# Tuning a minibinder against the phospholipase A2 receptor

The target is a C-type lectin domain of the secretory phospholipase A2 receptor from Pongo abelii, and the starting design is a 71-residue minibinder.

Target: YQDAEYLFHTFASEWLNFEFVCSWLHSDLLTIHSAHEQEFIHSKIKALSKYGASWWIGLQEERANDEFRWRDGTPVIYQNWDTGRERPVNNQSQRCGFISSITGLWGSEECSVSMPSICK

Starting design: VKVLPYDDENPEALELLKQLIEAGIKYRESLKRGASKEIIERTRKKVESLASKLREYIEEHWEEEEAKNNQ

Every structure and effect described here is a prediction, and nothing rests on measured binding.

The binder's first strand runs alongside the target strand spanning E5 to H9, joined to it by backbone hydrogen bonds. The following binder loop reaches target K50 and Y51. Two binder helices cover a largely hydrophobic target helix bearing F20, V21, W24 and L25, while binder E65, in the second strand, forms a salt bridge with target K44.

Each trial is compared with its parent, the best design so far. Substitutions are always in the binder and carry forward only where stated.

## Trial 1

Y6→Q with V47→W ranks worse than the parent. In the first strand, tyrosine rests against target H9 and makes backbone hydrogen bonds to target F8 and T10; glutamine only grazes them. In the second helix, tryptophan keeps valine's contact with target F20 but loses target W24. Either loss could matter.

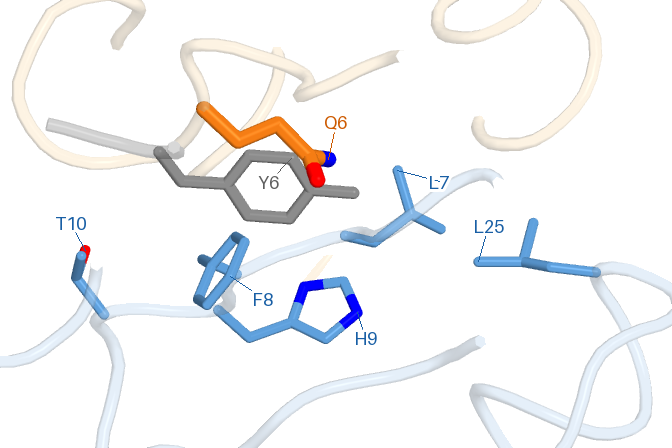
Y6→Q near target F8, H9 and T10, with the old side chain gray, the new one orange and target residues blue. Only one of the repeated predictions is pictured each time, with dashes for its possible hydrogen bonds; some don't hold up in repeat predictions, and the text doesn't count them.

## Trial 2

R28→E and E65→R together are predicted to weaken binding. Binder R28, in the first helix, hydrogen-bonds to target N17 and lies against target F20, whereas glutamate holds neither. The charge reversal at position 65 also removes the salt bridge to target K44.

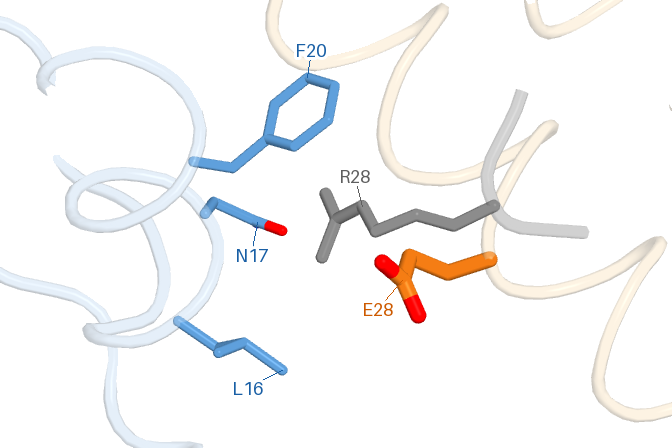
R28→E beside target L16, N17 and F20.

## Trial 3

With L4→W and R28→K, predicted binding is essentially unchanged. Tryptophan preserves the strand pairing, adding a backbone hydrogen bond to target Y6 and contact with target L7. Lysine loses the hydrogen bond to target N17 but still reaches target F20, suggesting that a long side chain does part of arginine's job.

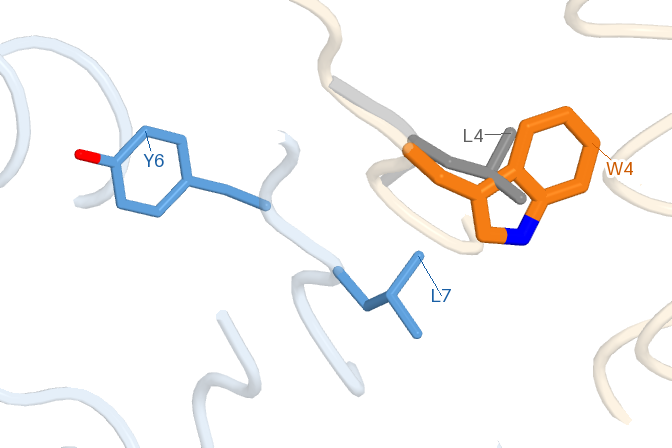
L4→W beside target Y6 and L7.

## Trial 4

L20→K with R55→V ranks far worse. In the parent, these helix residues cover target V21 and target L25 and H26, respectively. The variant cannot be placed reliably, so its contacts are unknown. Burying a charge against valine is a plausible cost, as is shortening residue 55.

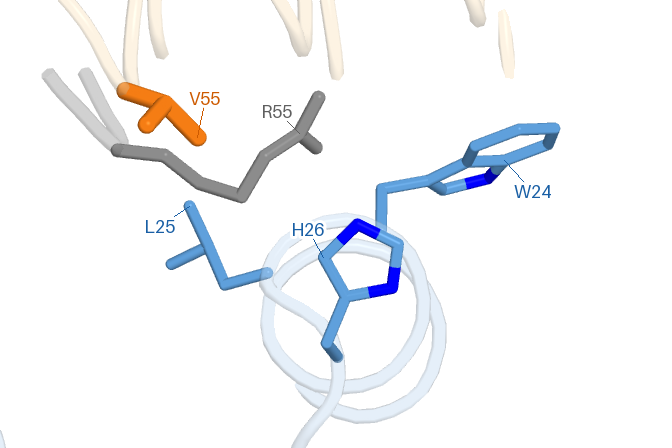
R55→V near target W24, L25 and H26.

## Trial 5

V47→F and A51→Y are expected to reduce affinity greatly. Phenylalanine retains contact with target F20 and W24. Where alanine simply touches target W24, tyrosine also bonds to its backbone and reaches target L25. However, binder L20 loses target V21, and binder L54 and R55 lose target L25, suggesting that the extra bulk pushes neighbours away.

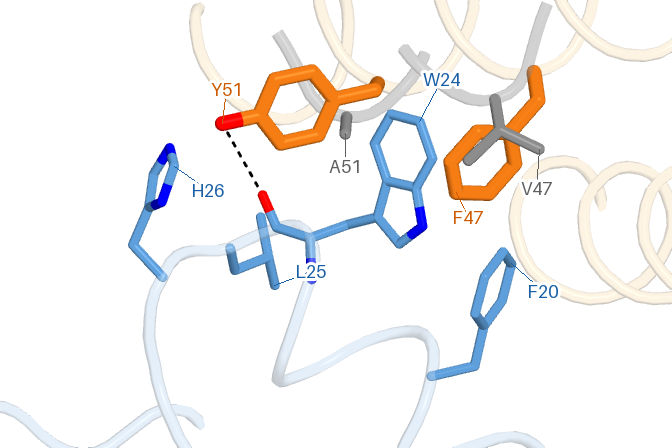
A51→Y and V47→F among target F20, W24, L25 and H26.

## Trial 6

Predicted binding is weaker with L17→M and K18→F. Both first-helix positions keep their partners, and methionine adds target F11. The strand contacts rearrange, however: binder Y6 loses its backbone hydrogen bond to target F8, and binder K2 gains one. The pairing may have slipped, though the local contacts do not show why.

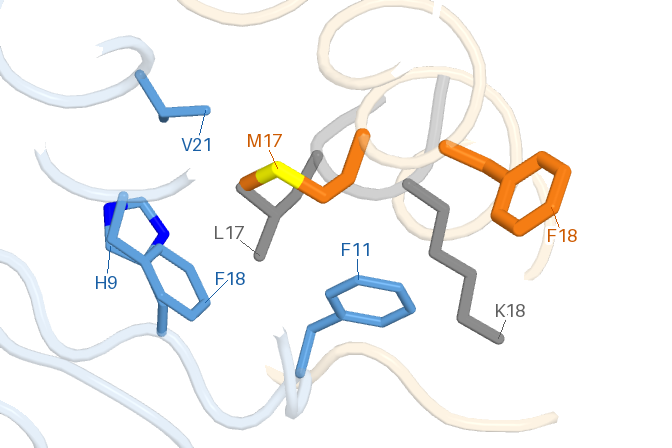
L17→M and K18→F near target H9, F11, F18 and V21.

## Trial 7

K2→H with K18→Y ranks worse. In the first strand, histidine keeps the backbone hydrogen bond to target Y6 but loses lysine's salt bridge to target E5, as expected of a mostly neutral side chain. Residue 18 still touches target F11, while binder P5 loses target L48. The missing charge is one possible cause.

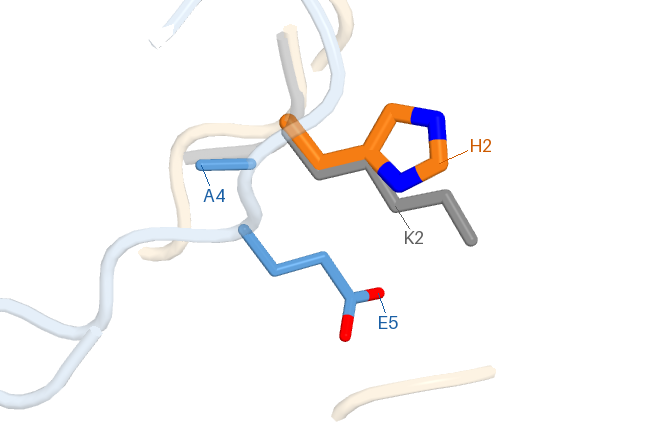
K2→H beside target A4 and E5.

## Trial 8

E48→H and E65→N leave the ranking about the same. In the second helix, histidine lies against target W24 as glutamate does. Asparagine gives up the salt bridge to target K44, which suggests that this bridge contributes little.

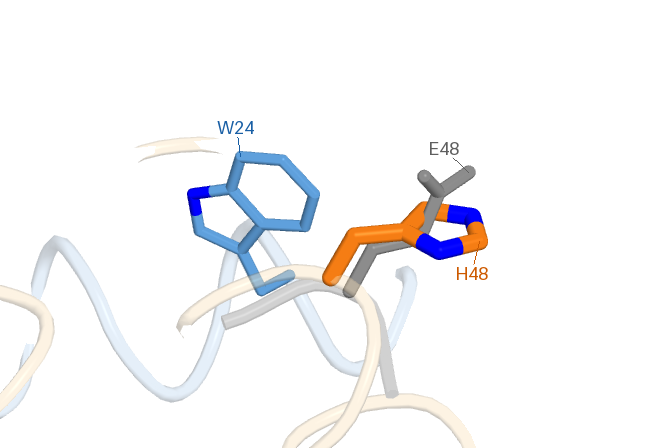
E48→H beside target W24.

## Trial 9

P5→I with D7→S is predicted to strengthen binding, and both substitutions carry forward. Proline touches target L48, while isoleucine reaches both target L48 and F8. Its branched, hydrophobic side chain also suits a strand, which may explain the gain. In the loop, serine loses most of aspartate's contact with target Y51. Elsewhere, binder I58 gains target L25, and binder W62 gains target E5 and Y6.

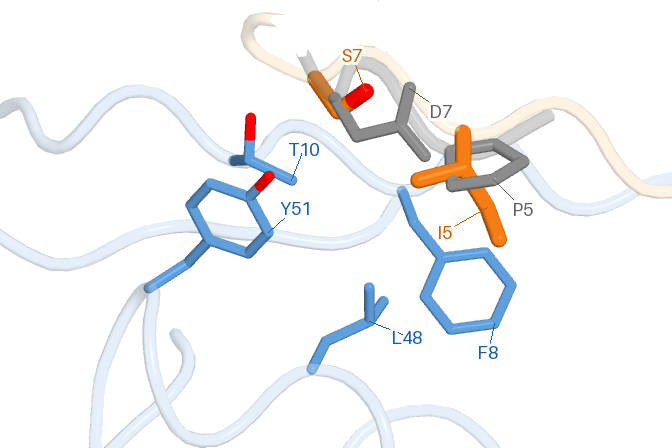
P5→I and D7→S near target F8, T10, L48 and Y51.

## Trial 10

D8→E with E65→V ranks level with the new parent. In the loop, aspartate hydrogen-bonds to target Y51, which glutamate only brushes. Valine cannot form the salt bridge to target K44, again suggesting that it is dispensable.

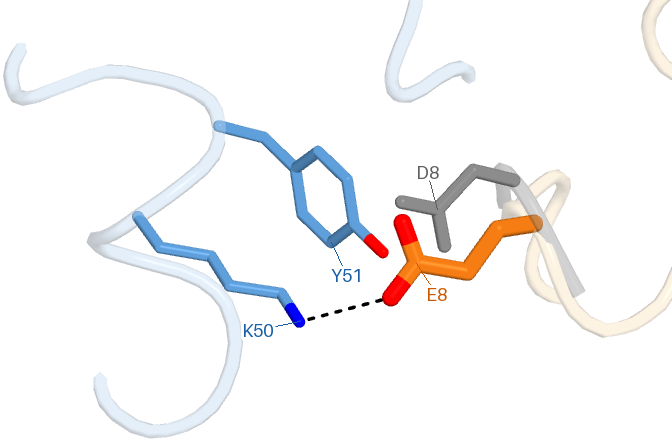
D8→E beside target K50 and Y51.

## Trial 11

Expected affinity hardly changes with K2→R and R44→F. Arginine preserves lysine's backbone hydrogen bonds and its salt bridge to target E5. In the second helix, phenylalanine takes over the contact with target W24 without finding another partner.

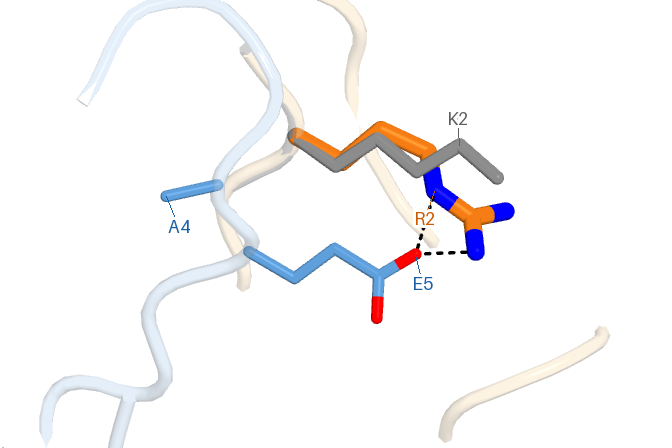
K2→R beside target A4 and E5.

## Trial 12

Y6→N and L20→Y are predicted to weaken binding. Asparagine maintains the backbone hydrogen bonds but loses the contact with target H9, and binder W62 loses target L7. Tyrosine 20 extends beyond leucine's partner, target V21, to target W24 and L25. These additions may fail to offset a small polar residue on the strand, or may themselves crowd the interface.

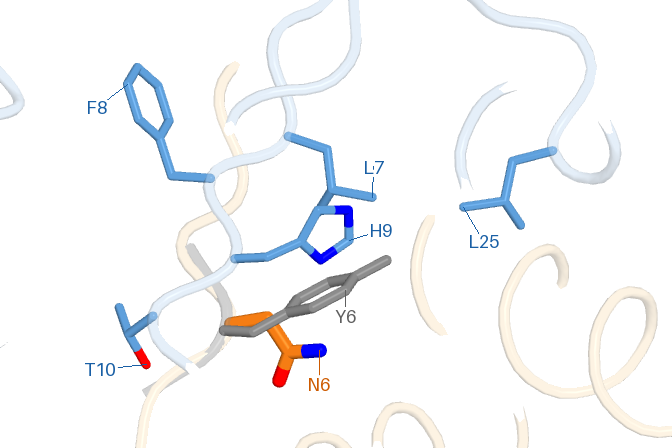
Y6→N near target L7, F8, H9 and T10.

## Trial 13

Y6→F with A51→Y ranks worse. Phenylalanine keeps the strand contacts and adds target L7. Tyrosine 51 reaches target L25 and hydrogen-bonds to target H26, while binder R55 loses its hold on target W24, L25 and H26. The resemblance to trial 5 points to crowding at position 51, although neither trial isolates it.

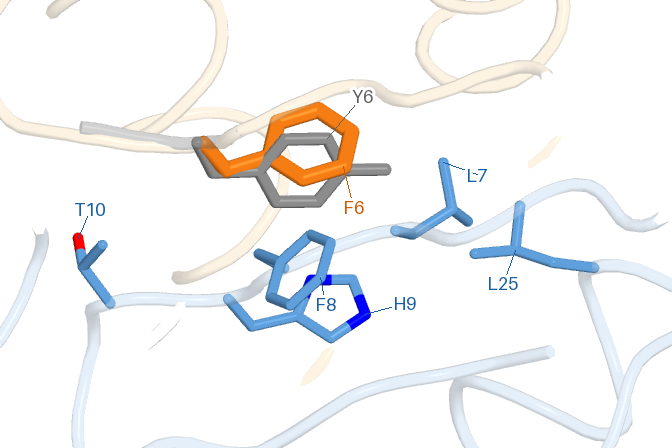
Y6→F near target L7, F8, H9 and T10.

## Trial 14

K2→W and R28→V are expected to reduce affinity. Tryptophan maintains the strand pairing but offers no charge to target E5. Valine loses the hydrogen bond to target N17 and scarcely reaches target F20, so both substitutions remove potentially useful interactions.

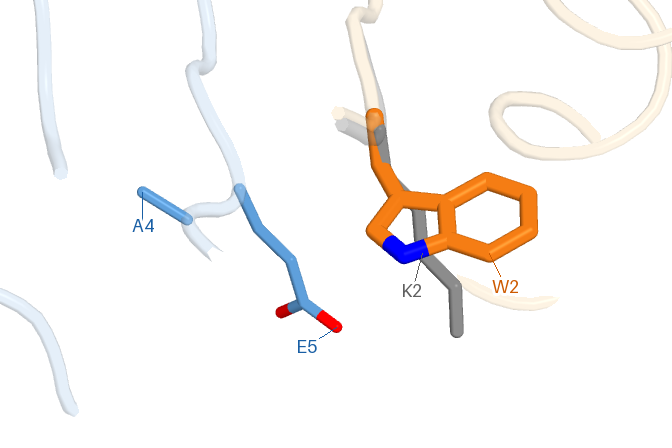
K2→W beside target A4 and E5.

## Trial 15

S7→D with N10→H ranks better and becomes the parent. Restoring aspartate restores the loop's contact with target Y51. Neither asparagine nor histidine at loop position 10 touches the target consistently, so any effect there is probably indirect. Binder L17 gains target F18, and binder Y6 replaces binder L4 against target L7.

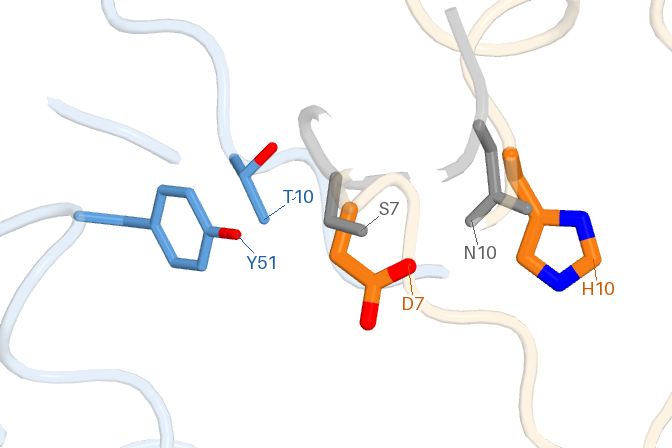
S7→D and N10→H with target T10 and Y51.

## Trial 16

Predicted binding is weaker with K2→N and Y27→L. Asparagine keeps the backbone hydrogen bonds but loses the salt bridge to target E5. In the first helix, tyrosine rests on target F20, whereas leucine leaves it and only skims target W24. Either loss could account for the result.

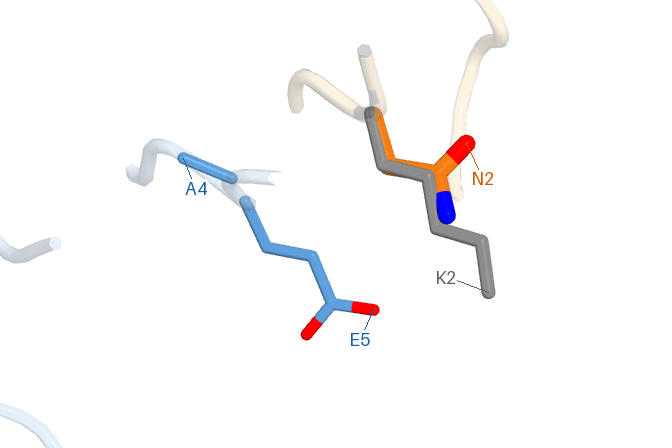
K2→N beside target A4 and E5.

## Trial 17

K2→R with K46→R makes no appreciable difference to the ranking. Arginine again maintains the salt bridge to target E5. Position 46, in the second helix, has no lasting target contact with either side chain.

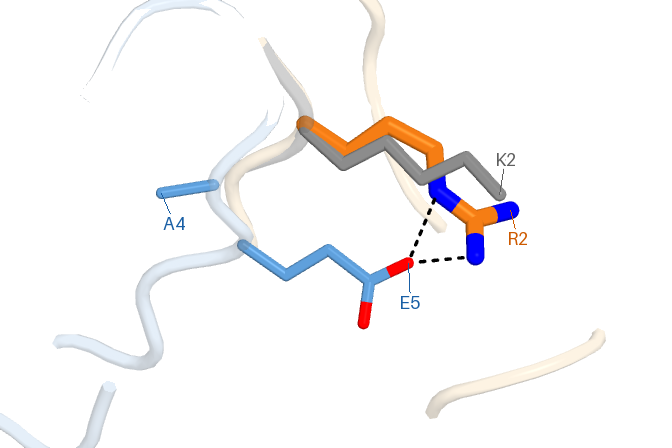
K2→R near target A4 and E5.

## Trial 18

Y6→I and D8→E are expected to enhance affinity, and both carry forward. Isoleucine gives up target H9, keeps target L7 and adds a backbone-to-backbone hydrogen bond with target T10, perhaps reflecting its preference for strands. Glutamate rests against and hydrogen-bonds to target Y51, which aspartate hardly reaches in this parent. D8→E makes no such bond in trial 10, so its role appears to depend on its neighbours.

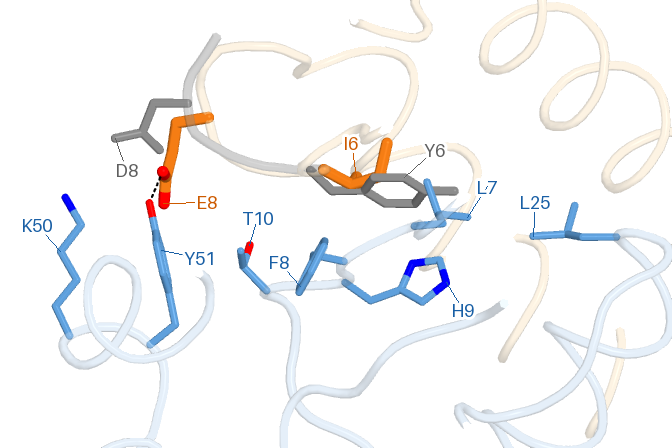
Y6→I and D8→E near target L7, H9, T10 and Y51.

## Trial 19

With K2→R and K68→N, predicted binding stays about the same. Arginine reproduces lysine's contacts. In the binder's tail, asparagine drops a backbone hydrogen bond to target Y1 and a salt bridge to target E39, apparently at little cost.

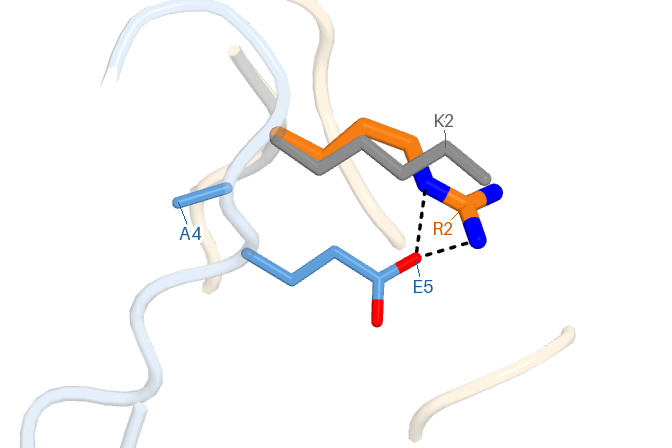
K2→R next to target A4 and E5.

## The final design and what this target wants

The best design comes from trial 18. It carries P5→I, Y6→I, D8→E and N10→H, ranks far better than the start, and has a confidently predicted interface.

Final design: VKVLIIDEEHPEALELLKQLIEAGIKYRESLKRGASKEIIERTRKKVESLASKLREYIEEHWEEEEAKNNQ

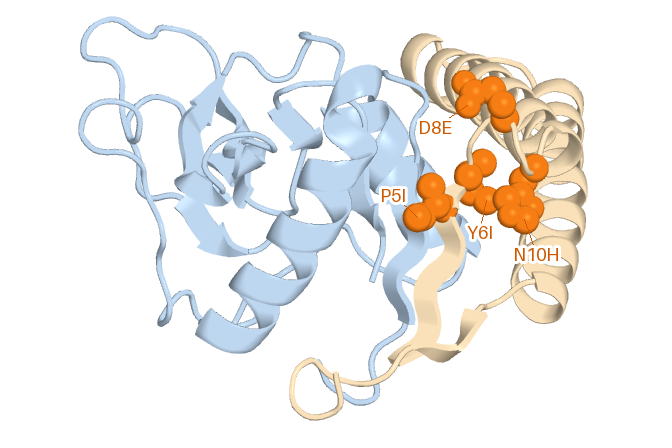
The final complex, with the target pale blue, the binder pale orange and side chains that differ from the start as orange spheres.

Because substitutions come in pairs, preferences at single positions are inferences. The predictions favor a binder strand paired with the target's backbone as far as target T10, with branched hydrophobic residues at position 5, facing target F8 and L48, and position 6, facing target L7. They favor lysine or arginine at position 2, opposite target E5, and a loop in which binder D7 and E8 reach target Y51.

On the helices, the predictions favor the original fit: leucine at 20 against target V21, tyrosine at 27 and a long, positive side chain at 28 against target F20, and small residues at 47 and 51 against target W24, leaving room for binder R55 to reach target L25 and H26. The salt bridges from binder positions 65 and 68 appear optional.

The predictions argue against removing the positive charge at 2, placing polar amides at 6, shortening 27, 28 or 55, putting charge or bulk at 20, and forcing large aromatic rings into 47 or 51.